# Nanobody design against a Campylobacter Panacea domain-containing protein

Target, a Panacea domain-containing protein from Campylobacter (possibly a single domain): MTKLEKIMNYIIYSFRDEPLKLGKLKLAKILWFSDRAFMYKYSEALTGLEYIKMQYGPLPKKYEKILKELEIKGVIHIYQSNAYGNDDKKQICFHSLIEPNMNDFKAKEIQIIDEVMARLKDERAVDLSKQTHDKLWDSVNIG

Starting nanobody, numbered sequentially along the chain: DVQLQASGGGSVQAGGSLRLSCVASQNLFRIPVWGWYRQVPGSQRERVALINRYGTVYAGSVEGRFTISRDNAKNSIYLQMNNLKPEDSAVYYCRAFSSPEYWGQGTQVTVSS

Here is the predicted structure of the unmutated complex.
Amino acid sequence: MTKLEKIMNYIIYSFRDEPLKLGKLKLAKILWFSDRAFMYKYSEALTGLEYIKMQYGPLPKKYEKILKELEIKGVIHIYQSNAYGNDDKKQICFHSLIEPNMNDFKAKEIQIIDEVMARLKDERAVDLSKQTHDKLWDSVNIG
Amino acid sequence: DVQLQASGGGSVQAGGSLRLSCVASQNLFRIPVWGWYRQVPGSQRERVALINRYGTVYAGSVEGRFTISRDNAKNSIYLQMNNLKPEDSAVYYCRAFSSPEYWGQGTQVTVSS
Repeated sequence: MTKLEKIMNYIIYSFRDEPLKLGKLKLAKILWFSDRAFMYKYSEALTGLEYIKMQYGPLPKKYEKILKELEIKGVIHIYQSNAYGNDDKKQICFHSLIEPNMNDFKAKEIQIIDEVMARLKDERAVDLSKQTHDKLWDSVNIG
Repeated sequence: DVQLQASGGGSVQAGGSLRLSCVASQNLFRIPVWGWYRQVPGSQRERVALINRYGTVYAGSVEGRFTISRDNAKNSIYLQMNNLKPEDSAVYYCRAFSSPEYWGQGTQVTVSS
């Protein structure tokens, strides 16, 4: 597994008890803000991802391909679930298939990722898109 | 209620073979992704084999020696374990990848020199 794959699996694993809180857009936001915060604080790349600007904020370049490769490799399972009970609306969800080895991470990496996850955990992806440039983005840029 | 039941463990000399079975209830068996894990006391569970919609995946330490398979007619997942080594000694678990996660009861495998 690459560094990026280990980080993505760690995030997905961290939501294992609340998978409906982590869809494709929120996963992308956690990666984006973790990368920005890590670069700001340490002047180092965390994931090395390139991002493209999209309607709902920045998304990793080749995001769908990256996710499919994780599933093919048996790192994650991608499935649909009802986001709001018995509604016909379905949400893409993720299930980690490999427990993360915490020895694969530096303490500073986990501190940044955990802080970003905690800040974004209960936010809806649509609400996060509204906040990307106003509050959380400016906070991440300042430090 | 029948859940996940792992069986087929036991004691064997190095070089030997065992076949583990995991029988699931009909509702659980519809889950498309299944794995076998093992655990030595004091360590985290490690995945040794997975079957998903793309095929099978193995840990490097067991590749070429272990085979995971699925039998829909018997609602069963198997782990064929050949050329067993002392380091394969562990409690083996089957796992259904669902939300919430679902684990089988473990079966002990002991490989002596």

All structures and effects here come from computational prediction, and none has been confirmed by experiment.

## The patch around target L97

The first candidate changes the binder's V to Q at position 33 in CDR1 and F to Y at position 97 in CDR3. V33 rests against target H77 and L97, and F97 against target H95 and L97. Predicted affinity decreases sharply, with no reliable binding pose. A longer, polar glutamine may suit the leucine surface poorly, but the two changes cannot be judged separately.

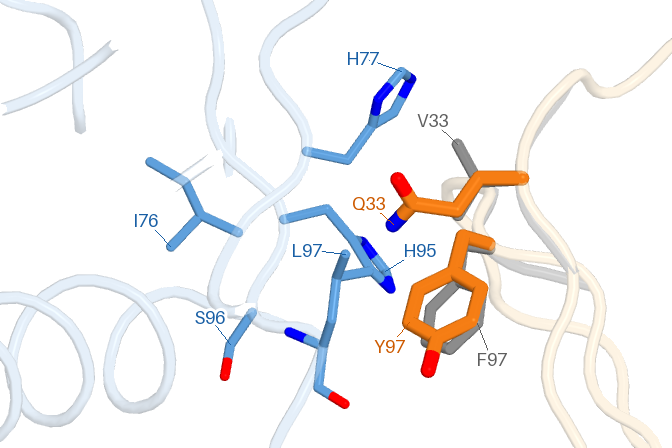
V33Q and F97Y overlaid on the parent pose near target H77, H95 and L97, with old side chains gray, new ones orange and target residues blue. Each close-up shows one of several predicted models, with close polar atoms joined by dashes; the text counts only contacts that most of the models share.

Next come L to W at position 50 in CDR2 and F to Q at position 97. L50 lies against target G74 and L97, so both original residues touch the same leucine. The result is a large decrease in predicted affinity, and the binder cannot be placed confidently. Tryptophan may be too bulky, while glutamine gives up an aromatic packing surface.

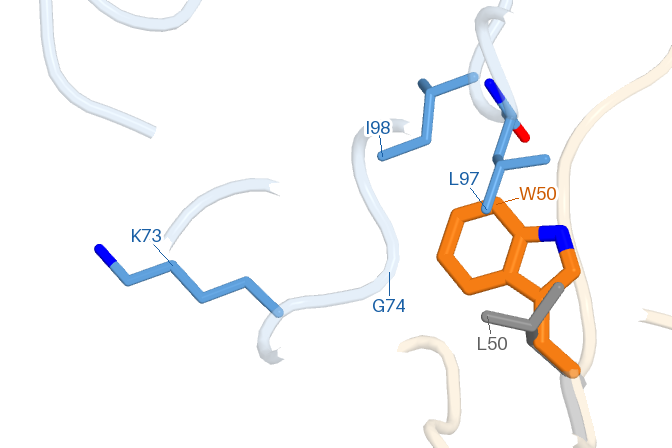
L50W overlaid on the parent pose, beside target G74, L97 and I98.

The third candidate pairs R to K at position 53 with F to Y at position 97. R53 forms a salt bridge with target E71, while F97 covers target H95 and L97. Predicted affinity decreases steeply, leaving no dependable pose. Lysine keeps the charge but lacks arginine's reach and forked hydrogen-bonding group. That could matter, although the tyrosine remains a possible cause too.

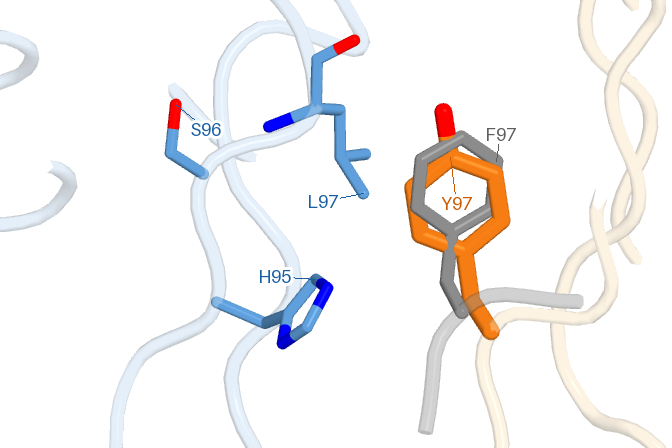
F97Y overlaid on the parent pose, beside target H95, S96 and L97.

## Position 54 and the target helix

Here the changes are Y to R at position 54 and S to A at position 99. Y54 leans on E71 and I72 in a target helix, and S99 only grazes target P19 and Y79. Predicted affinity decreases, and the pose is uncertain. Since the serine makes so little contact, losing the ring against the helix seems the likelier explanation.

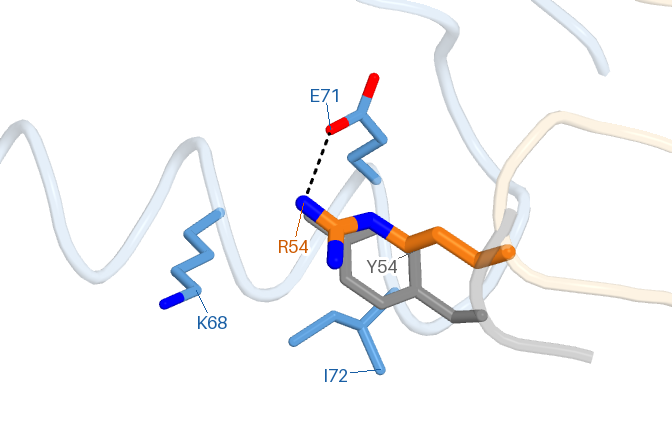
Y54R with target K68, E71 and I72.

Another candidate combines Y to Q at position 54 with F to R at position 97, replacing the rings on target E71 and I72 and on target H95 and L97. A large decrease in predicted affinity follows, without a convincing pose. Flexible polar side chains probably make poor substitutes for these flat packing surfaces.

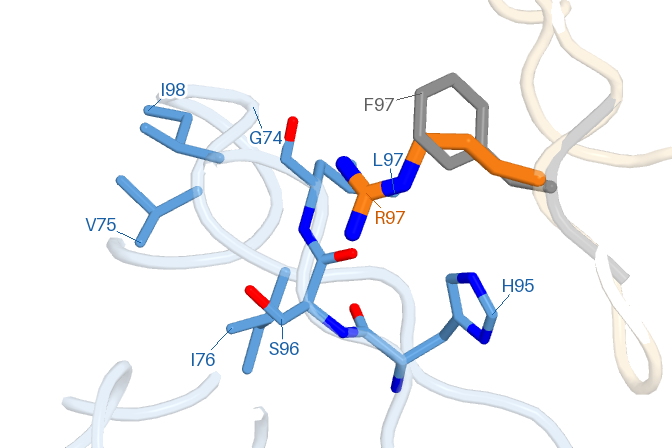
F97R overlaid on the parent pose, near target H95, L97 and I98.

The next changes are V to L at position 33, which contacts target H77 and L97, and Y to I at position 54, which contacts target E71 and I72. Predicted affinity decreases greatly, and no trustworthy pose emerges. Both replacements are hydrophobic, so shape may be the issue: leucine needs more room than valine, and isoleucine cannot present a flat face.

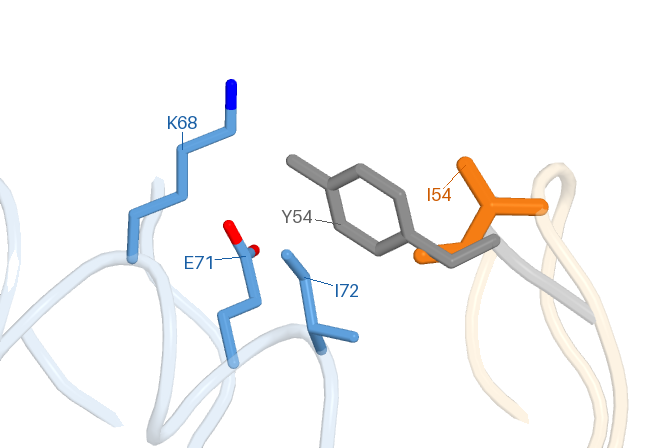
Y54I overlaid on the parent pose, beside target K68, E71 and I72.

## CDR3 and the target strands

This candidate changes F to Y at position 97 and P to G at position 100. F97 sits on target H95 and L97, whereas the binder's P100 has no consistent contact. Predicted affinity increases substantially, and this becomes the parent sequence.

Y97 keeps both packing partners, and G100 brushes target H95. Elsewhere, binder P32 now packs against target H77, and binder S99 against target Y79. Exchanging rigid proline for flexible glycine may let CDR3 settle onto the strands, though neither change is tested alone. Tyrosine can evidently fit at 97, which casts more suspicion on its earlier companions, Q33 and K53.

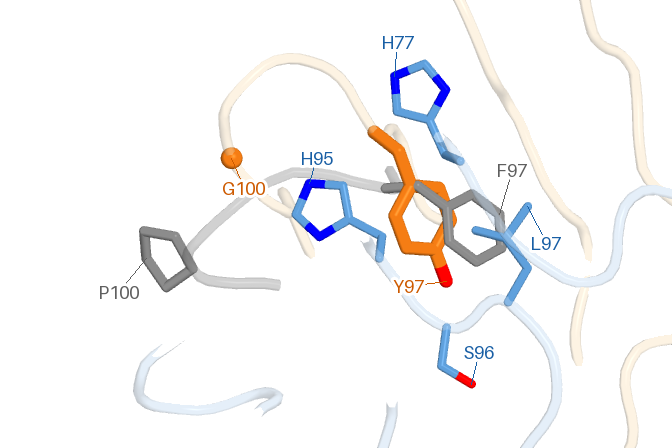
F97Y and P100G with target H77, H95 and L97.

From this parent, the changes are Y to S at position 97 and S to Y at position 98. Y97 covers target H95 and L97, and S98 hydrogen bonds to target H95 through its backbone. Predicted affinity decreases heavily, with no credible pose. Shifting the ring by one residue probably uncovers the leucine and crowds the backbone's approach to the histidine.

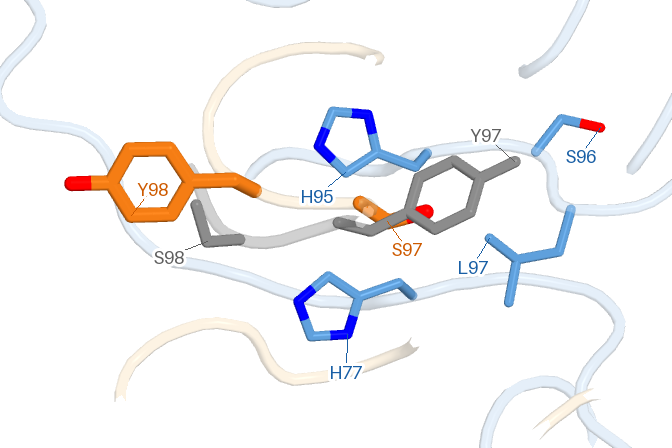
Y97S and S98Y overlaid on the parent pose, near target H77, H95 and L97.

Next are S to G at position 98 and S to E at position 99. S98 supplies the backbone bond to target H95, and S99 rests on target Y79. Predicted affinity increases, so both changes enter the parent sequence.

G98 retains the hydrogen bond, which needs no side chain, and the binder's E99 still packs against Y79. Glycine may ease the loop's fit, and glutamate offers a longer stem to lay on the ring. The partners are unchanged, however, so the contacts do not clearly explain the gain.

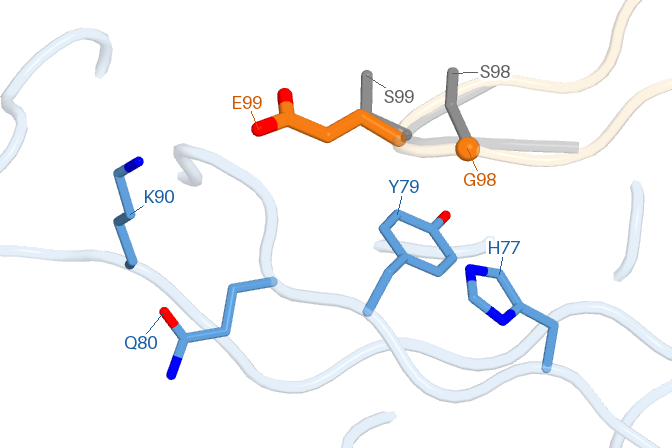
S98G and S99E with target H77, Y79, Q80 and K90.

## CDR1, CDR2 and the neighboring contacts

The following candidate changes L to E at position 50 and Y to L at position 54. L50 touches target G74 and L97. In the current parent, Y54 packs along target K68, E71 and I72 and hydrogen bonds to the first two. Predicted affinity decreases sharply, and the pose is unresolved. Glutamate likely puts a charge against a nonpolar surface, while leucine cannot supply tyrosine's side-chain hydrogen bonds.

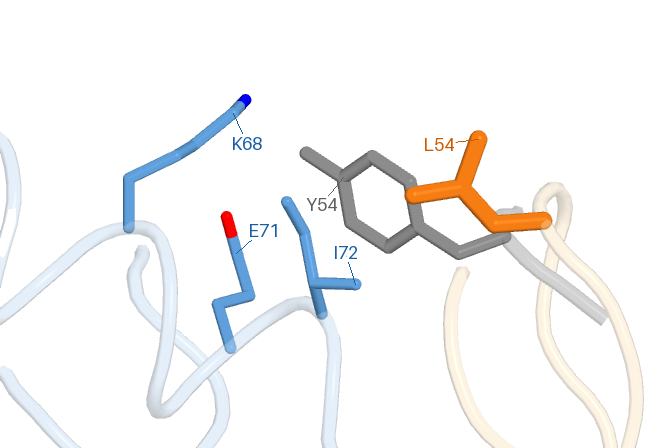
Y54L overlaid on the parent pose, beside target K68, E71 and I72.

Then come P to S at position 32 and R to K at position 53. P32 contacts target H77, and R53 pairs with target E71 while lying near the like charge of target K68. The decrease in predicted affinity is large.

The binder shifts, and neither new residue holds a steady contact. Binder L50 leaves target G74, G98 loses its bond to target H95, and framework Q44 stops packing against target E99. Proline may brace CDR1, and a second loss with lysine suggests that charge alone is insufficient at 53.

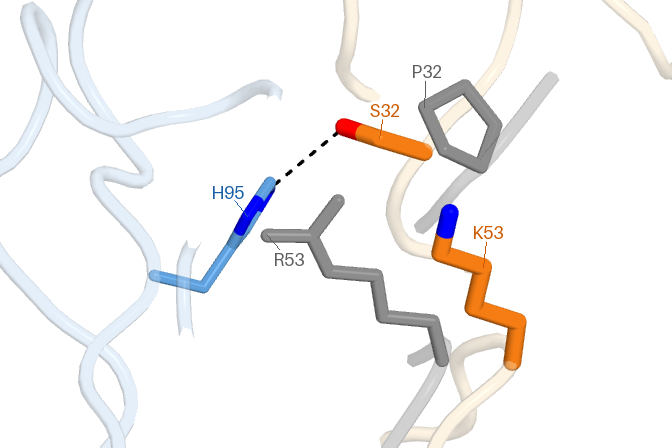
P32S and R53K near target H95, with the old binder overlaid on the new pose.

The next pair is V to T at position 33, on target H77 and L97, and E to S at position 99, on target Y79. Predicted affinity decreases by a wide margin, and no pose is well supported. Serine served at 99 in earlier parents, so threonine is the stronger suspect. It resembles valine in shape but brings a hydroxyl to a nonpolar contact.

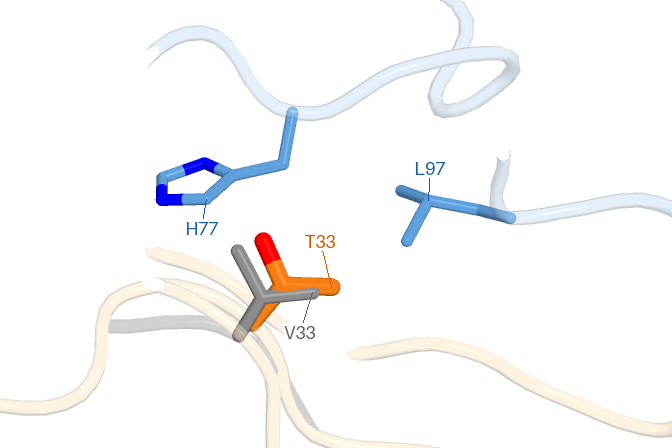
V33T overlaid on the parent pose, beside target H77 and L97.

Another candidate changes N to T at position 52 and G to P at position 100. N52 hydrogen bonds to the backbone of target E71, and G100 lightly touches target H95. Predicted affinity decreases greatly.

Neither replacement keeps a stable contact. The bond from G98 to target H95 disappears, as do Q44's contacts with target E99 and P100. Threonine may be too short to replace the asparagine, and the restored proline may stiffen CDR3 unfavorably.

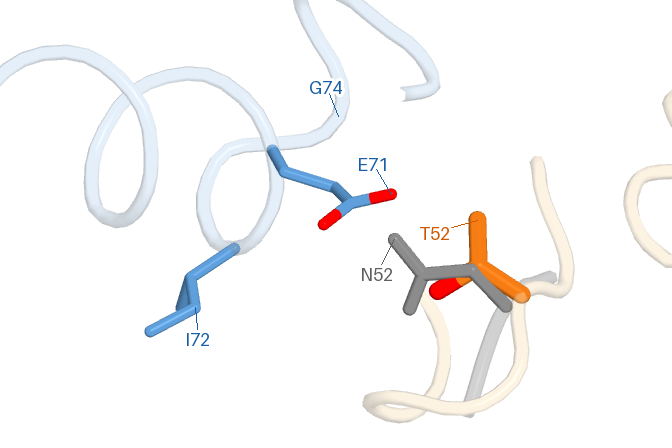
N52T with target E71, I72 and G74.

Next, R to N at position 53 accompanies Y to N at position 54. These residues provide the salt bridge to target E71 and the ring along target K68, E71 and I72. There is a steep decrease in predicted affinity. N53 finds no lasting partner, N54 only skims E71 and I72, and binder L50 loses target G74. The asparagines appear too short to hold the helix.

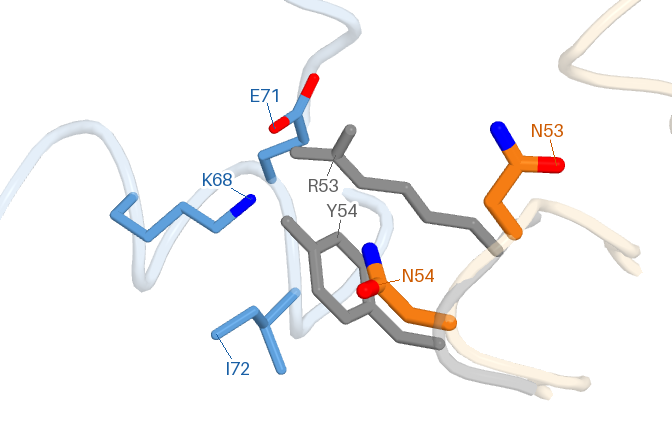
R53N and Y54N with target K68, E71 and I72.

This candidate changes N to R at position 52, which bonds to target E71's backbone, and Y to F at position 54, which both packs on and bonds to target K68 and E71. Predicted affinity decreases strongly, with no reliable pose. Phenylalanine keeps the ring but drops the hydroxyl, and arginine may overfill the asparagine's site. Either could be responsible.

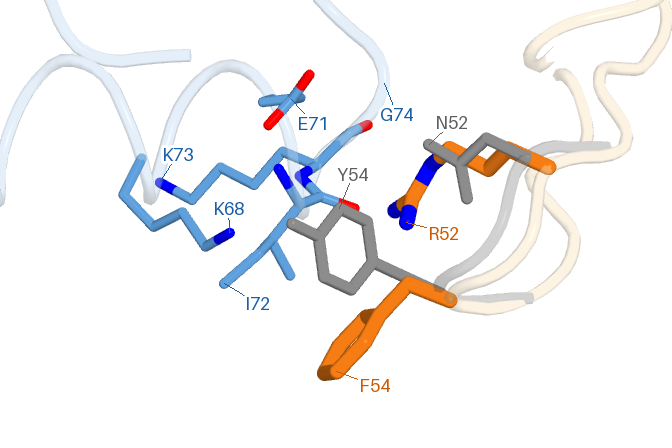
N52R and Y54F overlaid on the parent pose, near target K68, E71, I72 and G74.

## The CDR3 backbone beside target H95

Here the changes are G to S at position 98 and G to R at position 100. G98 makes the backbone bond to target H95, which G100 just touches. Predicted affinity decreases.

S98 merely grazes target H77 and Y79, and R100 has no consistent partner. Binder Q44 gains a hydrogen bond to target E99 but loses one to target P100's backbone, and L50 loses target G74. Serine at 98 supported the H95 bond in earlier parents, so arginine, or the loss of both glycines together, may be reshaping the loop.

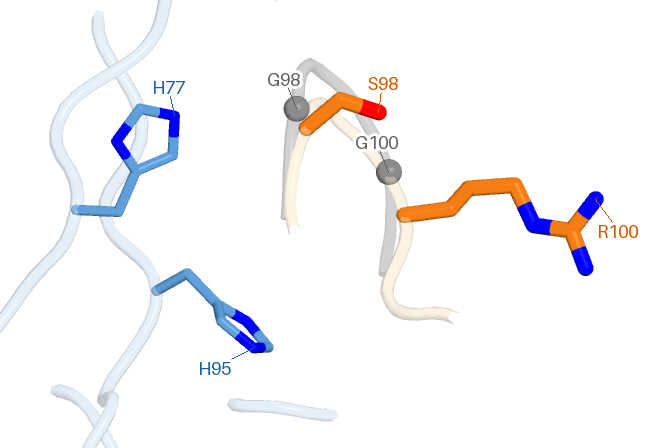
G98S and G100R with target H77 and H95.

## What this target wants from a binder

The best design carries Y97, G98, E99 and G100. Its predicted affinity is far above the starting design's, although the modelled interface is only moderately confident.

Final sequence: DVQLQASGGGSVQAGGSLRLSCVASQNLFRIPVWGWYRQVPGSQRERVALINRYGTVYAGSVEGRFTISRDNAKNSIYLQMNNLKPEDSAVYYCRAYGEGEYWGQGTQVTVSS

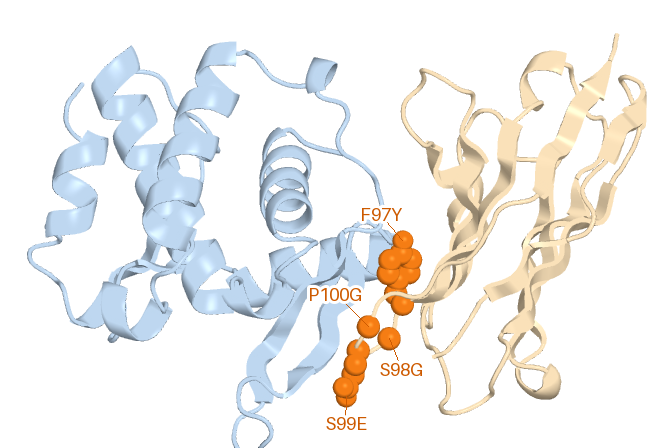
The final complex, with the target pale blue, the binder pale orange and side chains that differ from the start as orange spheres.

The predictions favor nonpolar packing around target L97, using a small valine at binder position 33, leucine at 50 and an aromatic ring at 97, with P32 against target H77. Along the helix, they favor N52 for the backbone bond to E71, R53 for the salt bridge and Y54 for both packing and hydrogen bonding. In CDR3, they favor glycines at 98 and 100, which keep the backbone near target H95, with glutamate between them on target Y79. Framework Y37, Q44, R45 and R47 add modelled hydrogen bonds to target loops, but no candidate varies them.

The predictions argue against polar or oversized replacements around target L97, shorter side chains at 53 and 54, and proline or arginine at binder position 100. Every candidate changes two residues, so these preferences for single positions remain inferences.